The target was a hemerythrin-like domain-containing protein from Aurantimonadaceae: MTFQPGSPSPAEAAPQPETEAEAGAAVIVLRPETSPPVPPRTTSETTREPRQSGVAGELLRQLEVQRRLCTALEAIADALPDNLDTQHTLHVARLIGPTIRRAHAFEEQTVFPLLKAHFAARPELTTTLERLHFEHWEDESFAEELAEKLVDAVMRVATRRRDARPKARPAARFAAIGPAHAPSADGSRAQSDPLAEALGYMLRGFFEGLRRHIAFEEEHLVPLLATAGQGRVTP

The starting design was a 75-residue minibinder: EERITLREVYDFLMNILDDFNNSSSSSSSSSKKIKKAIKDAIALFEDLEDDDEDDDFDVKDFIYVVEIYIRRVQR

Predicted starting complex, target first:
């Protein structure tokens, strides 16, 4: 209607008793009590549940693993085009997808349902979680393409290094047949390596986007988990 | 707990490649493309080995490359 959007009035106008402190007390009882949470021994034994080892703790661990992945991808981007550690790059490429998919599965199967259940009265949370779900799909698609481009880059570098090897003439039996014949542009020509440039942009697009995604989750989901985390599960 | 060296994986795939050639009754262009994908992956890892005599080959990384190359030829 014409009342102001999302204003407390509309939410309060959702037939909340104004003098909720008394007759509406049943509604207040449903909400966490504002003052009584401090019984004499509240701080010690009653709420002795390690929230950081529960769902919030696992989320934080998954975010940290993804941060380390981003650091590794940044180092790869910084090494292009000439200083690529080919076996390490291949190893990182294989791990991109599984790393983010593991985190996404935990979030989608455990974190998001728990938050939706505890904050069912907050429809903006559902919208936020739907956006994060879409970002998961985007990042997984991007990760698949990025990993394949990393493998291609490793292949190109390995071929260039084979062709530059002084004692490599045994390669005439097979390796010299392939695209490795591409003259060593890495040696004599200025960098005409547009594939390395494109890969650098892909890498930075991916890990910068992923960093923003995981920073958002740490800032906004972890506190909600702490609020909702009544320690129903302790590993 | 057994570790498989790059050489053993290479030999295993070359044997499979030979068996696949012999059992494939010919003409399967899909079979030829899969064979090429495996050979390309093997050639890559031979180049990585030649570049670093102390290389720490990871079998899972090799299998990953093979999977990528096979997916590409099956398109």

The site was largely helical, with target residues T86 to R94 on one side and A147 to R165 on the other. It offered hydrophobic side chains (L90, V151, M155), acids (E148, D152) and several arginines, which the binder faced with its second and third helices. Below, residues numbered up to 75 are the binder's unless stated otherwise, and higher numbers are the target's.

Every structure and outcome here was computed, and no affinity was measured. Each candidate was compared with the template, the best design up to that point.

## Candidate 1: positions 65 and 69

V65→Y and Y69→L altered helix 3, where V65 rested on L90 and Y69 grazed V151 and M155. Predicted affinity was lower. Y65 reached L90, V151 and M155, while L69 only brushed M155, but the binder shifted and lost the F45–L90 and D47–R162 contacts. The bulky tyrosine may have displaced it, though neither mutation was tested alone.

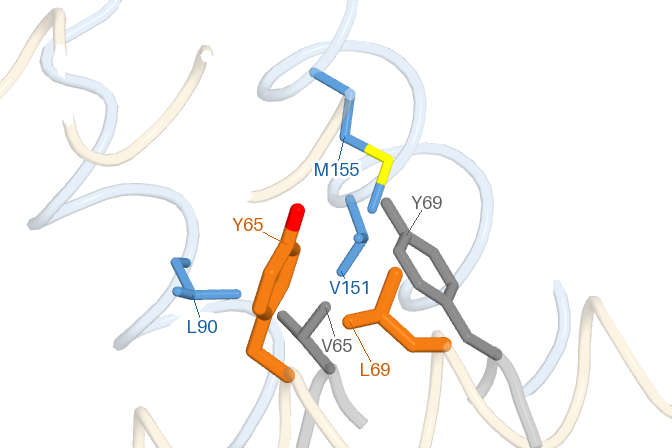
V65→Y and Y69→L near target L90, V151 and M155, with old side chains gray, new ones orange and target residues blue. The close-ups each come from a single predicted structure, whose polar contacts are dashed; the text goes by what most predictions agree on, which may be fewer bonds.

## Candidate 2: positions 47 and 72

D47→Y and R72→Y replaced two charged residues: D47 formed a salt bridge with R162, and R72 with both E148 and D152. The pair was predicted to weaken binding. Y47 lay against A158, T159 and R162, and Y72 hydrogen-bonded to D152, which apparently did not make up for the lost charge pairs.

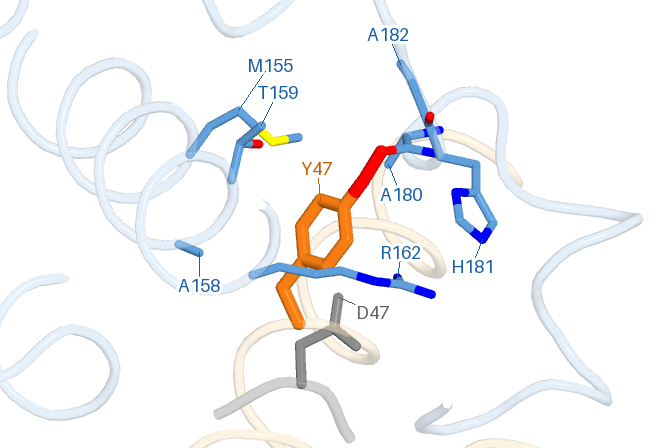
D47→Y near target M155, A158, T159 and R162.

## Candidate 3: position 56

D56→S changed a loop residue that only skimmed Q87. Predicted affinity was essentially unchanged. Serine skimmed Q87 too, suggesting that the negative charge contributed little.

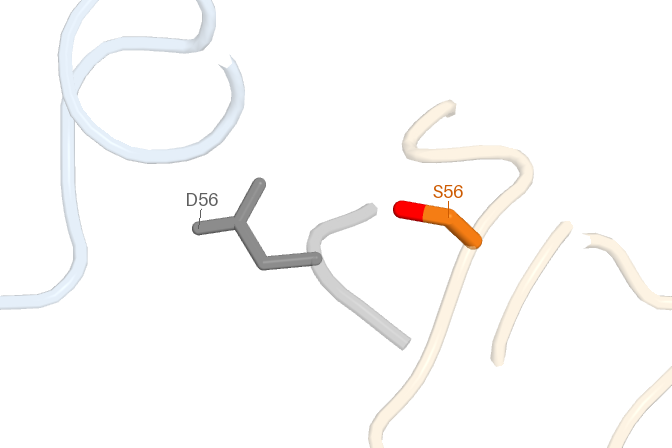
D56→S, overlaid, with no target residue close enough to draw.

## Candidate 4: position 64

Y64→L removed a helix 3 ring that lay against R94. This was a poorer predicted binder, and it could not be placed reliably on the target. An aromatic face can support an arginine side chain, a role that leucine may fill poorly.

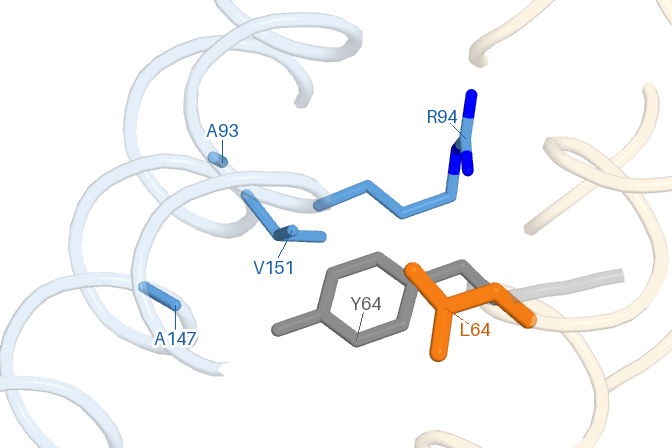
Y64→L on the template's pose, near target A93, R94, A147 and V151.

## Candidate 5: positions 47 and 72

D47→E and R72→M changed the partner of R162 and the partner of E148 and D152. Predicted affinity fell. E47 still touched R162 and M72 touched D152, but neither formed a salt bridge, and the D51–R161 bridge also disappeared. Lost charge pairing was the likely cost, even though position 47 remained acidic.

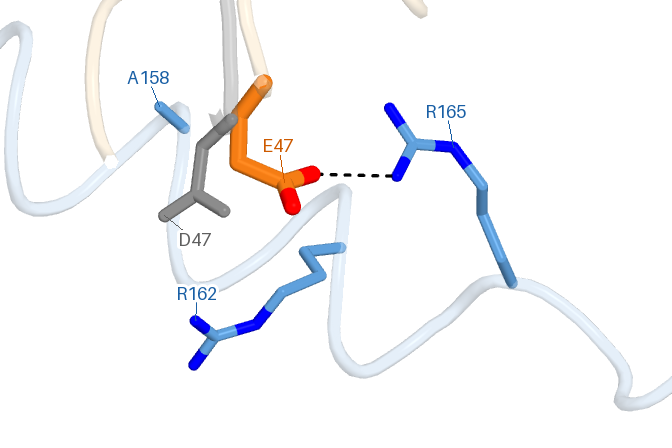
D47→E near target A158, R162 and R165.

## Candidate 6: positions 61 and 72

D61→E came with R72→T. D61 packed against L90 and H91, hydrogen-bonded to H91 and formed a salt bridge with R94, while R72 paired with E148 and D152. Predicted affinity was much lower, and no dependable pose emerged. Disturbing polar contacts on both sides of the site may have left helix 3 unanchored.

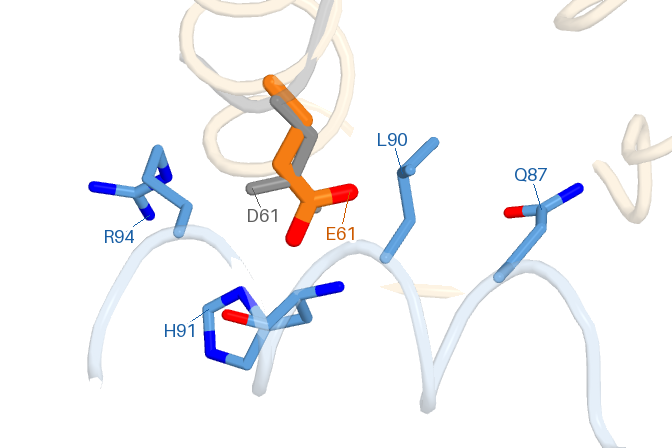
D61→E on the template's pose, near target Q87, L90, H91 and R94.

## Candidate 7: position 64

Y64→G stripped away the side chain that rested on R94. It was predicted to weaken binding, and the binder's placement was uncertain. Glycine can destabilize a helix, but helix-friendly leucine had also scored below tyrosine, so the missing ring was the more likely common cause.

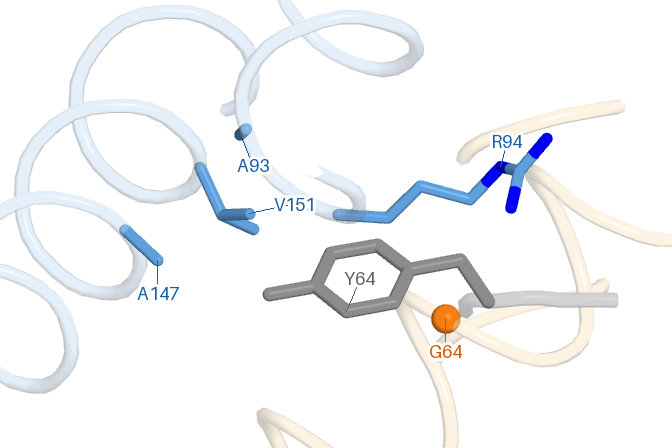
Y64→G near target A93, R94, A147 and V151.

## Candidate 8: positions 61 and 71

D61→E was combined with R71→Y, changing the contact with L90, H91 and R94 and an arginine paired with E148. The result was a far poorer predicted binder with no reliable pose. Sharing D61→E with candidate 6 cast suspicion on the longer acid, without isolating it.

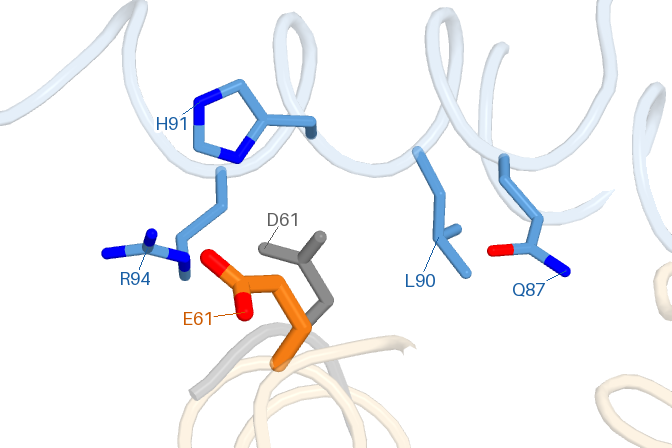
D61→E from this pair on the template's pose, near target Q87, L90, H91 and R94.

## Candidate 9: position 61

D61→Q alone exchanged the partner of H91 and R94 for a longer, neutral amide. Predicted affinity dropped sharply, and the pose was again uncertain. One change here was therefore enough. Together with the glutamate candidates, this suggested that aspartate's short reach mattered as well as its charge.

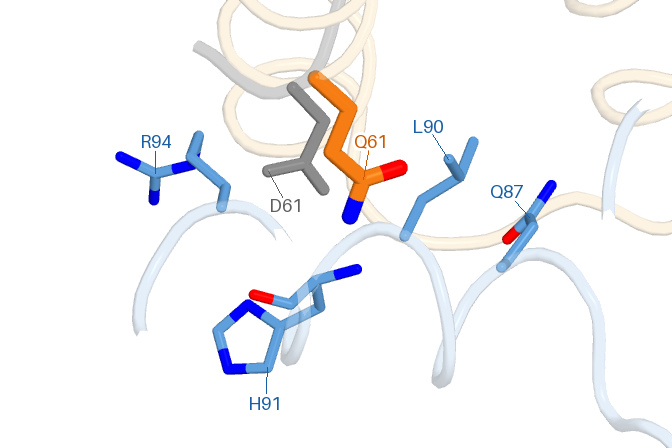
D61→Q near target Q87, L90, H91 and R94.

## Candidate 10: positions 30 and 74

S30→R in helix 2 and Q74→F in helix 3 replaced residues with no lasting target contact. Predicted affinity was higher, and this became the template. Neither new residue engaged the target, and D61 lost its packing against L90, so the contacts did not explain the gain.

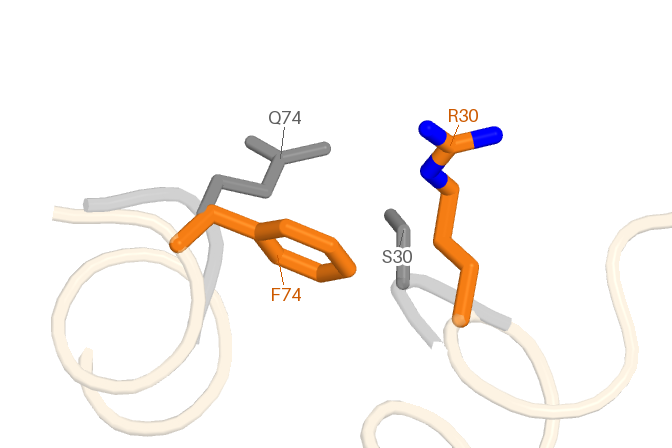
S30→R and Q74→F, overlaid, with no target residue close enough to draw.

## Candidate 11: positions 68 and 69

I68→V and Y69→S shrank two helix 3 residues: I68 sat against E148 and V151, and Y69 grazed M155. The candidate was a poorer predicted binder. V68 no longer reached V151, although Y64 now did, and S69 still grazed M155. L48 lost T86 and V154, and D51 lost its bridge to R161. Thinner hydrophobic packing was a plausible cause.

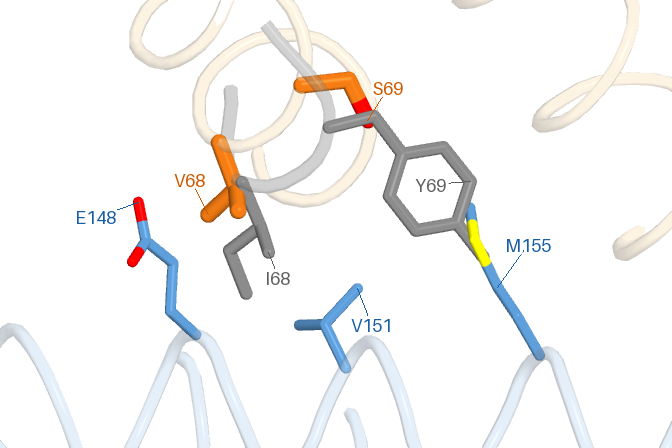
I68→V and Y69→S, overlaid near target E148, V151 and M155.

## Candidate 12: position 43

A43→I enlarged a helix 2 residue that made no consistent target contact. It was predicted to strengthen binding and was carried forward. I43 packed against M155, A158 and R162, probably filling space that alanine could not reach. The binder shifted: D40 met M155 as L44 left it, F45 left L90, and D47 traded packing on R162 for contact with A158 and a salt bridge to R161.

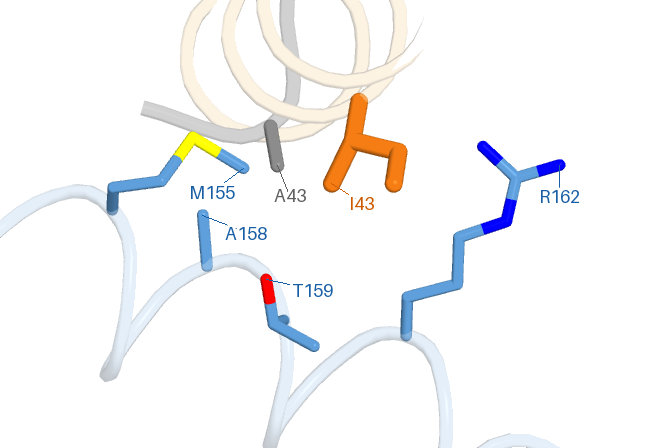
A43→I, overlaid near target M155, A158, T159 and R162.

## Candidate 13: positions 61 and 72

D61→Y and R72→S removed the acid facing H91 and R94 and the base facing E148 and D152. Predicted affinity was far lower, with no trustworthy pose. Neither replacement could form a salt bridge, which probably left both sides of the site poorly held.

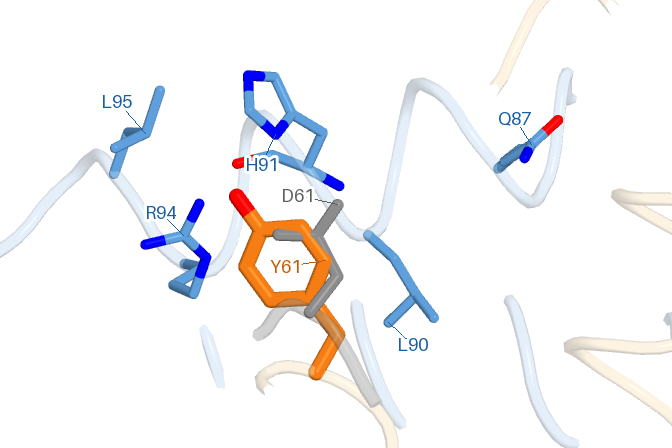
D61→Y on the template's pose, near target Q87, L90, H91, R94 and L95.

## Candidate 14: positions 44 and 61

L44→W enlarged a helix 2 residue that now touched L90, and D61→M replaced the polar partner of H91 and R94. Together they were predicted to weaken binding greatly. W44 spread across T86, L90, V154, M155 and A158, while M61 touched L90 and R94 without a hydrogen bond or salt bridge. The pose moved, pulling I43 off M155 and A158. The added hydrophobic contact apparently could not offset these losses.

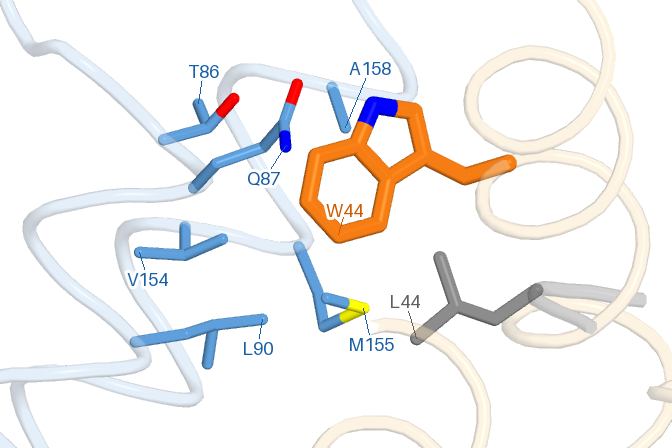
L44→W, overlaid near target T86, Q87, L90, V154, M155 and A158.

## Candidate 15: positions 34 and 63

I34→L in helix 2 and I63→L in helix 3 changed residues that had no persistent contact with the target. This was a better predicted binder and became the template. Neither leucine engaged the target, but Y64 gained contact with A147. Leucine suits helices better than isoleucine does, so the effect may have come through the binder's own fold.

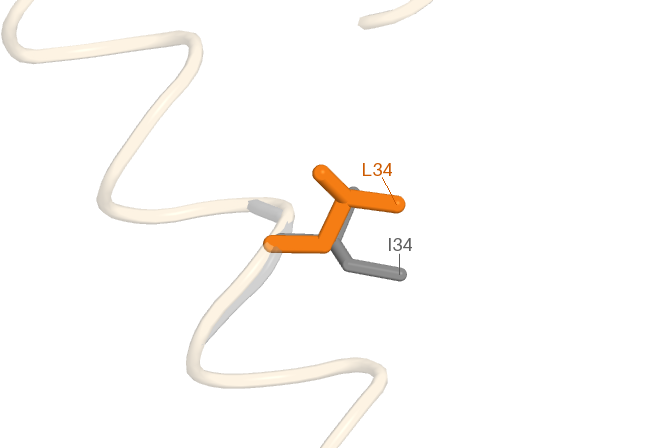
I34→L, overlaid, with no target residue close enough to draw.

## Candidate 16: positions 61 and 72

D61→Q and R72→D neutralized the partner of H91 and R94 and reversed the charge facing E148 and D152. Predicted affinity fell steeply. Q61 kept only L90, D72 made no stable contact, and the binder shifted, taking D40 and I43 off M155. Repulsion from the target's acids may have contributed, although D61→Q had been very costly by itself.

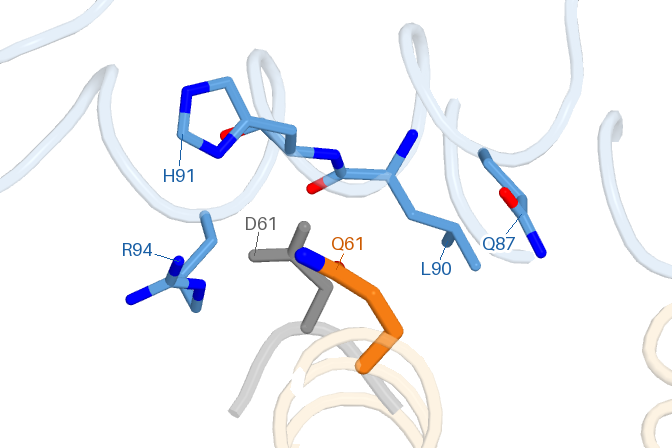
D61→Q from this pair, near target Q87, L90, H91 and R94.

## Candidate 17: position 56

D56→Y put a large ring on the loop where aspartate brushed Q87. It made a much poorer predicted binder. Y56 found no steady partner, and the shifted pose lost the D47–R161 bridge and the contacts of D40 and I43 with M155. Since serine had been tolerated on an earlier template, bulk seemed a likelier cause than lost charge.

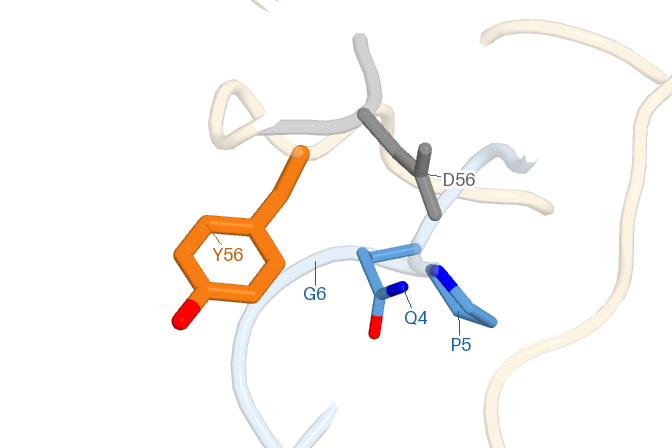
D56→Y, overlaid near the target's Q4, P5 and G6.

## The resulting design

Candidate 15 was the best overall, carrying S30→R, I34→L, A43→I, I63→L and Q74→F: EERITLREVYDFLMNILDDFNNSSSSSSSRSKKLKKAIKDAIILFEDLEDDDEDDDFDVKDFLYVVEIYIRRVFR

It was a far better predicted binder than the starting design, with a confidently modelled interface. Of its five mutated residues, only I43 made steady contact with the target.

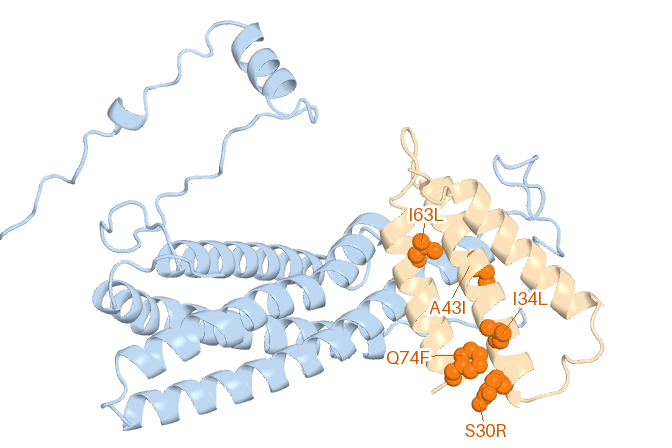
The final complex, with the target pale blue, the binder pale orange and the mutated side chains as orange spheres.

## What this target wanted

The predictions most clearly favored a short acid at binder position 61, facing target H91 and R94. Every candidate that replaced this aspartate fared far worse. They also favored tyrosine at 64, against R94, A147 and V151, and isoleucine at 43, against M155 and R162. Medium-sized hydrophobic residues, V65 and I68, covered L90 and V151, though both were only varied alongside another mutation.

Complementary charges surrounded this packing: D47 with R161, D50 with R165, D58 with R94, and R72 and R75 with E148, with R72 also reaching D152. The predictions favored keeping arginine at 72, although it too was never changed alone.

They disfavored a bulky residue at loop position 56, a non-aromatic replacement at 64, and trading salt bridges for larger hydrophobic side chains, even when those touched more of the target.